Target, a PF07588 family protein from Leptospira (possibly a single domain of it): MGLVCVEQPPPPKYIFTTSSFGAVHNGNFGGISGADAFCQSHIPSNVPGTGIYKAMIVDGVNRVATTVGPNSTVGQVNWVFKPNQKYQRAEDGAIVMTTNGSGMFDFAGGARLENPFTQVKESGQWTGLNSDWTTWTSGGVPITCSSWNSSALNLYGLFGSSTSTDSEILKASASTGGNTTSSCSSNRTFYGPYNLGLVCVEQ

Starting design, an 85-residue minibinder: RNFRALEFEIDKEGNREVIIILSDDSTIEVLARASGELEIRYRTEDEEKDFTTSAKELGIDVKEDSADEIAEKVIDWVEEQLAKQ

Structure prediction before any mutation:
């Protein structure tokens, strides 16, 4: 009788929020790549510093989660969550979610994350995402601080709440005490309020 | 009067958010709560001023007025407040 090798499940990958430890930023990251660099330069000390992290943020062109909904990879470009992957938050190791086969989470039917991205109150993140993981647009224009390249007072970006377990992690609402958008010149919303950073996802 | 009013999603409680972009690119952000409270932030490159007032004071119907109607009334009121300085 030979040895039976039991494959161990891969360890959960890390998520962290930069705003939960005071690393906030306006809407001008220098684009998607600049947002990824912001994540990479703010890896918290309690996780391995050798990991690669990318921002959970979309602009409709260079990073897109989906064009149709959370259970489809149609239109997906450079997306940051792996499919069927368990994610833990860096702050305490709590499991946030296991992603679906499309690298997203379907909140339909009242489904919720196991735990929010952080327990730190007022933590928020720029996303550009609608509640269904599509890129949010107003009048056909993505609400993304000009693809995360502008800090102009009169441009806006969409943000989510870091402490929610429903789709408000993607797109906050006034019922959570704040607006769904923030001026691109700001790193803190007027209502809520939320301190705005990024959600950073281990690759 | 030259402005652009943007309205972002009304929540289930009837609160409304209206962003007003003026011709000089200054902004007025309005949270019009279903309770009738208005929270208003005026911003320029150089200054930021916050105001709290009521829809009743401005003659705003939070439920029924369009974003443009809210914007016109808020702009008038903010200009009046600024002139008192």
């Amino acid at each position: 009788m030979g040895l039976v090798c039991v494959e161990q499940p891969p360890p959960p990958k890390y998520i962290f929020t930069t705003s939960s430890f005071g690393a906030v930023h306006n809407g001008n990251f220098g684009g998607i790549s600049g947002a990824d660099a912001f994540c990479q330069s703010h890896i918290p000390s309690n996780v391995p510093g050798t990991g690669i992290y990318k921002a959970m943020i979309v602009d409709g062109v260079n990073r897109v989660a989906t064009t149709v909904g959370p259970n489809s990879t149609v239109g997906q470009v450079n997306w940051v969550f792996k499919p069927n992957q368990k994610y833990q938050r860096a702050e305490d190791g709590a499991i946030v979610m296991t992603t679906n086969g499309s690298g997203m989470f379907d909140f339909a039917g009242g489904a919720r994350l196991e735990n929010p991205f952080t327990q730190v109150k007022e933590s928020g993140q720029w996303t550009g995402l609608n509640s269904d993981w599509t890129t949010w647009t107003s009048g056909g224009v993505p609400i993304t601080c000009s693809s995360w390249n502008s800090s102009a007072l009169n441009l806006y970006g969409l943000f989510g709440s870091s402490t929610s377990t429903d789709s408000e992690i993607l797109k906050a609402s006034a019922s959570t005490g704040g607006n769904t958008t923030s001026s691109c010149s700001s790193n803190r919303t007027f209502y809520g309020p939320y301190n705005l950073g990024l959600v950073c996802v281990e690759q | 009067r030259n402005f652009r009013a943007l309205e972002f999603e009304i929540d289930k409680e009837g609160n409304r958010e209206v962003i007003i972009i003026l011709s000089d690119d200054s902004t007025i952000e309005v949270l019009a709560r279903a309770s009738g409270e208005l929270e208003i932030r005026y911003r320029t490159e150089d200054e930021e001023k916050d105001f709290t007032t009521s829809a009743k004071e401005l003659g705003i119907d939070v439920k029924e007025d369009s974003a443009d109607e809210i914007a016109e009334k808020v702009i008038d009121w903010v200009e009046e407040q600024l002139a008192k300085q």

The site is mostly loops, including target W136, S138, L153, N154, S173 to T180, F190 and Y191, with Y156, T181 and S183 on strands. Every structure and outcome here comes from computation, not from an assay. Each variant is compared with the baseline, meaning the best design so far, and mutated positions are always the binder's.

The first mutation is F to V at position 8, on strand 1. The starting design has no reliable pose, so F8 has no contacts to speak of. Compared with the baseline, this variant's predicted binding is about equivalent. The pose remains uncertain, which tells us little about the position.

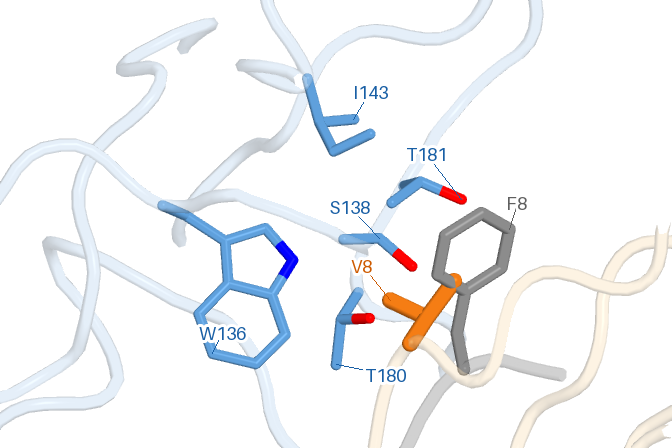
F to V at position 8 near target W136, S138 and T181, with the old side chain gray, the new one orange and target residues blue. Throughout, dashed lines are the polar contacts of just the one model drawn; some don't hold up in repeat predictions, and the text doesn't count them.

Next is E to N at position 39, on strand 4, again with no dependable contacts beforehand. Were the binder to take this on, the predicted result would be improved binding. A defined pose appears, with N39 hydrogen bonding to target Y191 and lying against it. A shorter, neutral amide probably suits that aromatic neighbor better than a carboxylate does. This variant becomes the baseline.

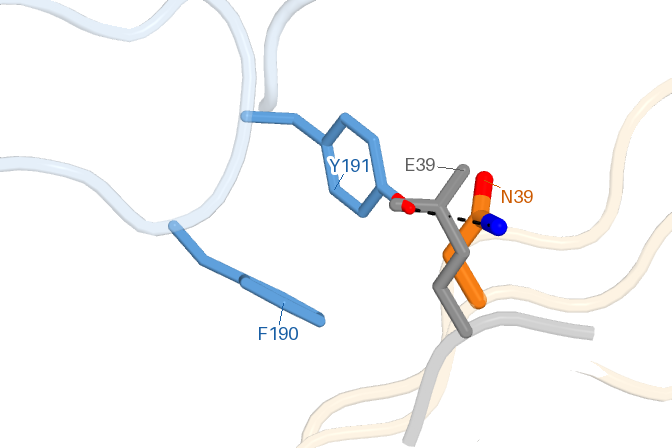
E to N at position 39, with target F190 and Y191.

Now take F to H at position 8, where F8 rests against target W136, S138, I143 and T181. The prediction is a binder on par with the baseline. H8 keeps only T181, so the other contacts seem dispensable here. F8 stays.

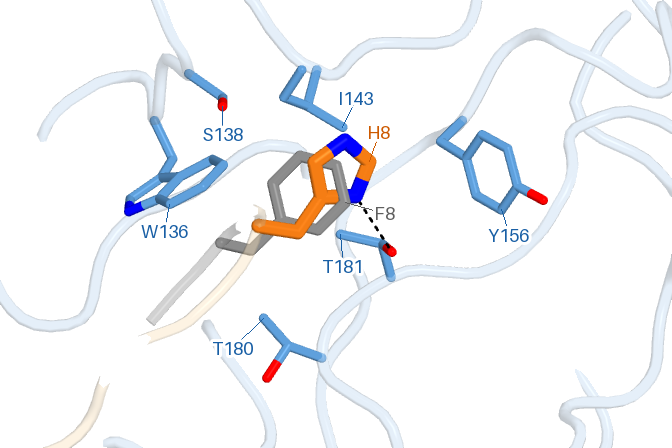
F to H at position 8, with target W136, S138, I143 and T181.

On strand 3, T to M at position 27 replaces a residue touching target N154. The binder bearing it is predicted to stick far worse than the baseline. The pose becomes unreliable, perhaps because a long, flexible side chain cannot fit where the compact threonine sits.

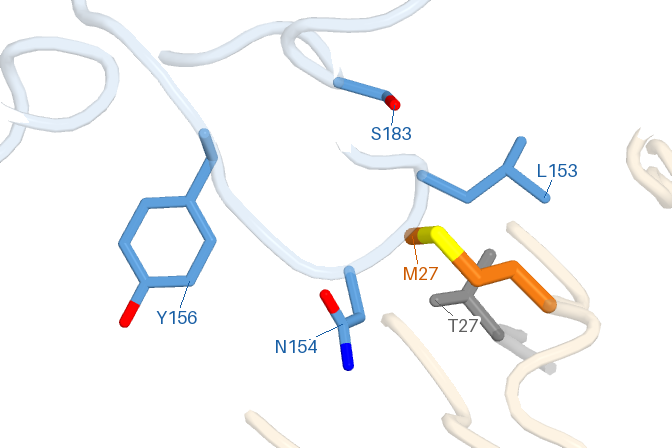
T to M at position 27, with target L153, N154 and Y156.

I to T at position 19, on strand 2, alters a side chain leaning on target Y156. With it, predicted affinity stays about where it was. T19 still meets Y156 and binder I21 joins in, though binder E17 loses its hydrogen bond to target N179. A smaller branched residue apparently suffices, but the baseline keeps I19.

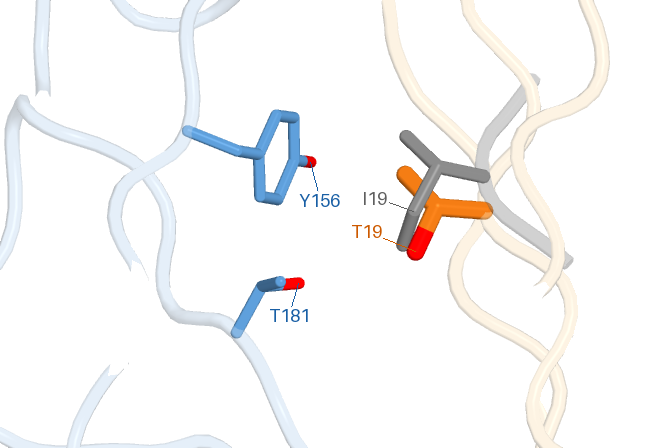
I to T at position 19, with target Y156 and T181.

Then comes E to I at position 29, on strand 3, where E29 both hydrogen bonds to target Y156 and presses against it. Set against the baseline, its computed binding is far worse. No trustworthy pose survives. Isoleucine cannot hydrogen bond through its side chain, which suggests that Y156 needs a polar partner here.

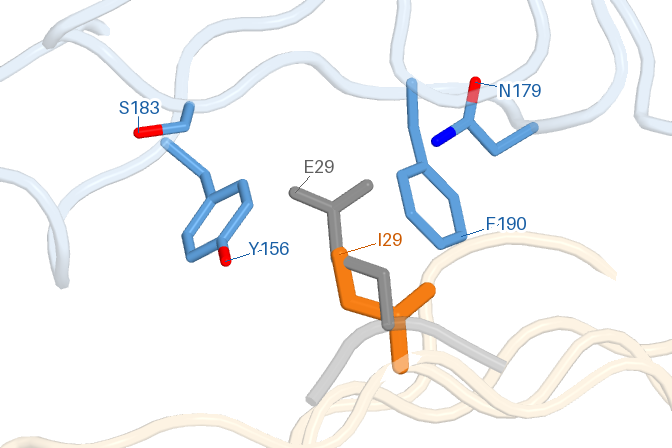
E to I at position 29, with target Y156, N179 and F190.

I to L at position 19 revisits the isoleucine beside target Y156. Making this swap would be expected to weaken binding. The model no longer settles on a pose. Isoleucine and threonine both branch at the beta carbon and favor strands, while leucine branches farther out, so shape may count for more than hydrophobicity.

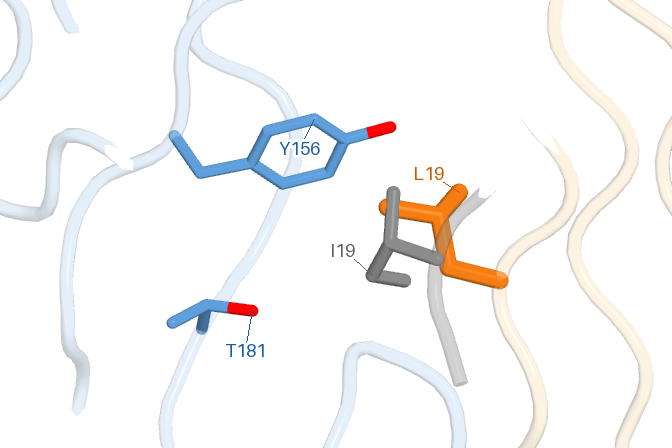
I to L at position 19, with target Y156 and T181.

E to R at position 17, on strand 2, replaces a glutamate that hydrogen bonds to target N179, T180 and T181, including the T180 backbone. This variant is predicted to be a poorer binder than the baseline. Its placement becomes uncertain. Arginine is longer and donates hydrogen bonds, so it probably cannot stand in for an acceptor in this network.

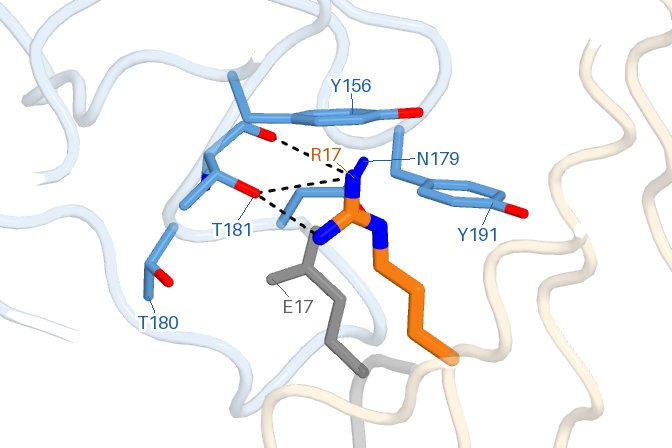
E to R at position 17, with target N179, T180 and T181.

With D to G at position 25, on strand 3, the outgoing aspartate touches target N154 and hydrogen bonds to it. The binder bearing glycine is modelled as sticking far better than the baseline. G25 only grazes target L153 and N154, but contacts shift elsewhere: the backbone of binder E7 bonds to target S138, binder D11 switches from target S175 to S173, and binder N15 moves from target A174 to G177. Losing the side chain, or gaining backbone freedom, may let the whole sheet seat better. This is the new baseline.

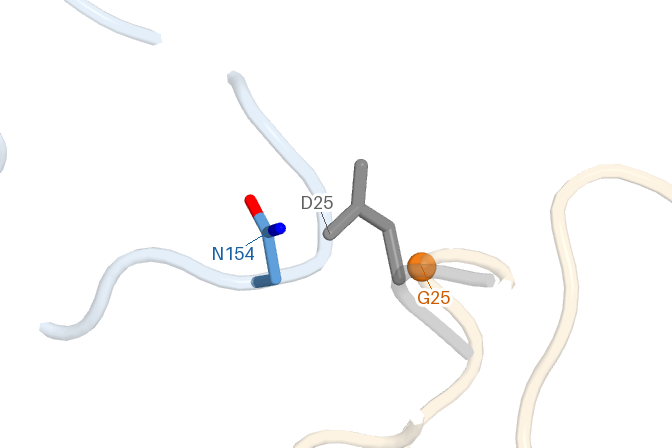
D to G at position 25, with target N154.

D to E at position 11 lengthens the loop residue that bonds to target S173. With it, predicted affinity falls sharply. E11 bonds to target S131 instead, while binder N15 leaves target G177 and G178. The charge is unchanged, so the extra reach is the likely problem.

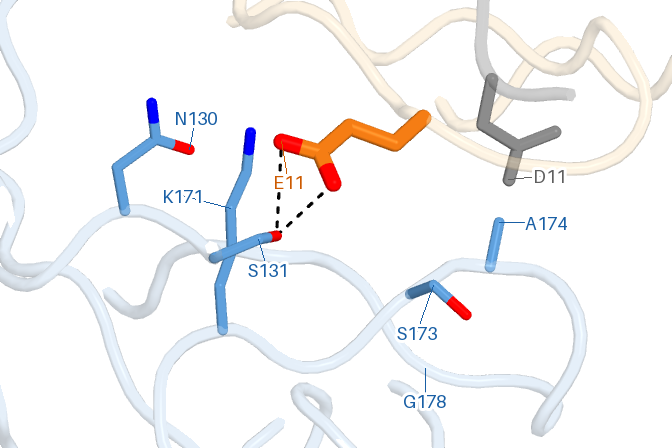
D to E at position 11, with target S131, S173 and A174.

R to L at position 33, on strand 3, replaces an arginine that contacts target G177 and Y191, hydrogen bonding to the backbone of the former and to the latter. Against the baseline, predicted binding comes out far worse. L33 finds no lasting partner, and binder D11 and N15 lose their hold on target S173, G177 and G178. A long hydrogen bond donor seems to help anchor this loop.

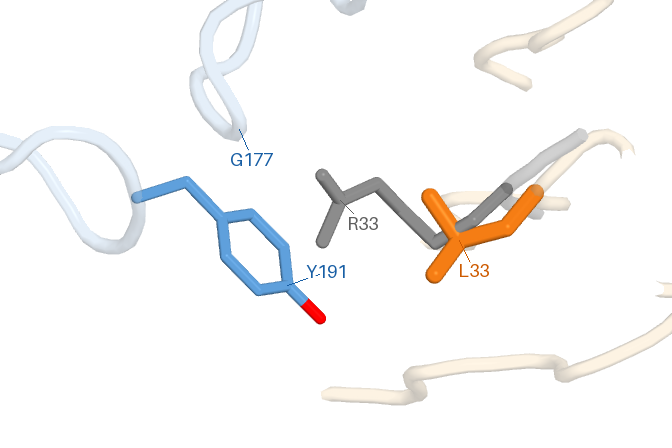
R to L at position 33, with target G177 and Y191.

On strand 4, R to H at position 41 changes a residue lying against target F190. Adopting it would bring a large predicted loss of binding. H41 touches both F190 and Y191, yet binder E29 loses F190 and binder N15 slips off target G177 and G178. A rigid, polar ring may nudge the sheet out of position.

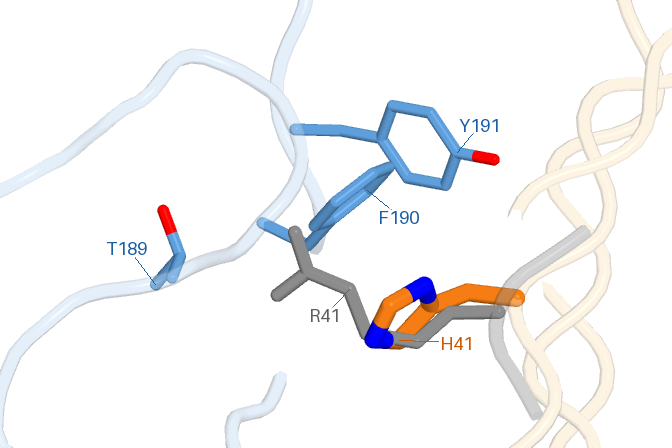
R to H at position 41, with target F190 and Y191.

R to L at position 41 starts from the same contact with target F190. The model calls this a likely better binder than the baseline. L41 keeps F190, while binder L6, T27 and L31 gain target S138, Y156 and G178, respectively, and binder E29 and L31 give up F190. An aliphatic side chain plausibly fits that ring better than arginine or histidine does. The mutation joins the baseline.

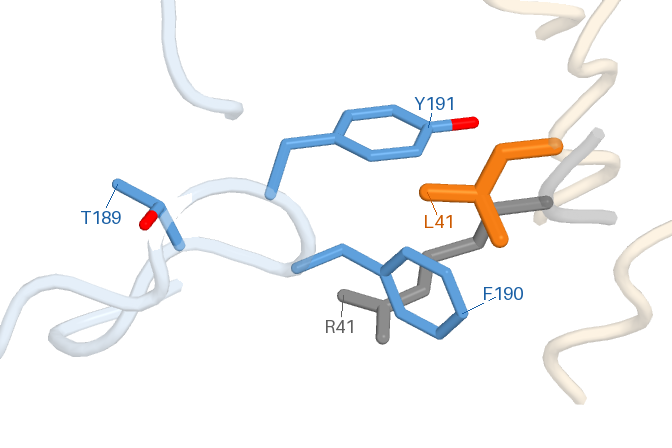
R to L at position 41, with target F190 and Y191.

For R to E at position 33, the arginine is now bonded to the backbone of target T176. The binder bearing glutamate is expected to stick worse than the baseline. E33 makes no persistent contact, and binder N15 again loses target G177 and G178. Like leucine, glutamate cannot donate a side-chain hydrogen bond to a backbone carbonyl, which could explain both results.

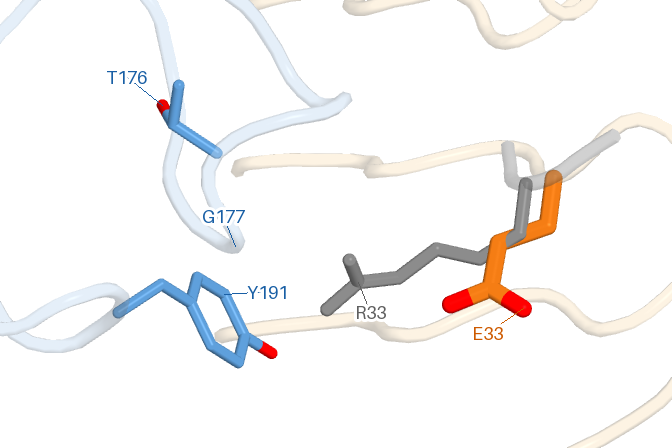
R to E at position 33, with target T176, G177 and Y191.

T to Y at position 27 replaces a threonine that now touches target N154 and Y156 and hydrogen bonds to Y156. With it, computed affinity drops steeply. Y27 retains both neighbors and adds target L153, but the hydrogen bond goes, as does the contact of binder L6 with target S138. Together with the methionine result, this suggests there is little room here.

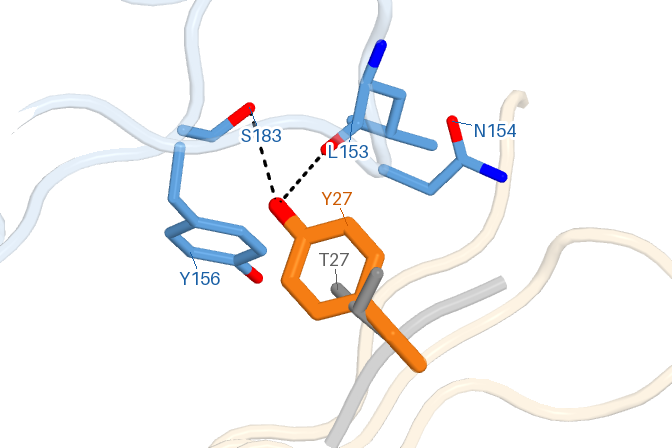
T to Y at position 27, with target L153, N154 and Y156.

The best design combines E to N at position 39, D to G at position 25 and R to L at position 41. Its predicted binding is far better than that of the start, and its interface is modelled with confidence.

Final sequence: RNFRALEFEIDKEGNREVIIILSDGSTIEVLARASGELNILYRTEDEEKDFTTSAKELGIDVKEDSADEIAEKVIDWVEEQLAKQ

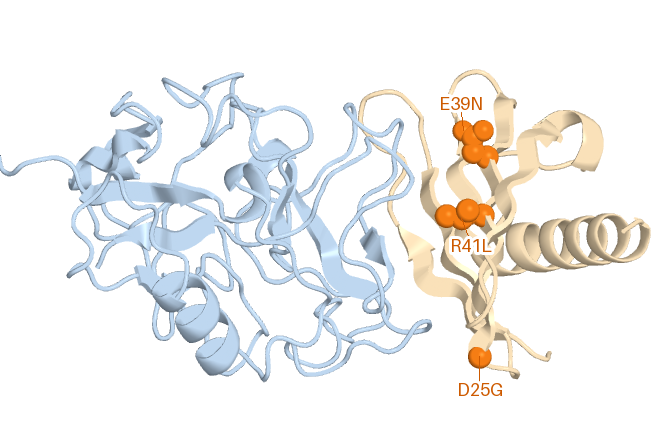
The whole final complex, with the target pale blue, the binder pale orange and side chains that differ from the start as orange spheres.

The predictions favor a binder sheet with well-sized polar side chains at its key contacts. Around target Y156, that means a small T27, a hydrogen-bonding E29 and a beta-branched residue at 19. Along target S173 to T181, they favor the short acid D11, the acceptor E17 and the long donor R33. Target Y191 and F190 are best served by neutral N39 and aliphatic L41, while position 25 does better as glycine than as aspartate, and position 8 tolerates histidine.

They disfavor bulk at 27, leucine at 19, extra length at 11, histidine at 41, isoleucine at 29 or leucine at 33 in place of the polar partners, and charge reversal at 17 or 33. Touching more of the target is not enough, as H41 and Y27 both do that and are predicted to bind far worse.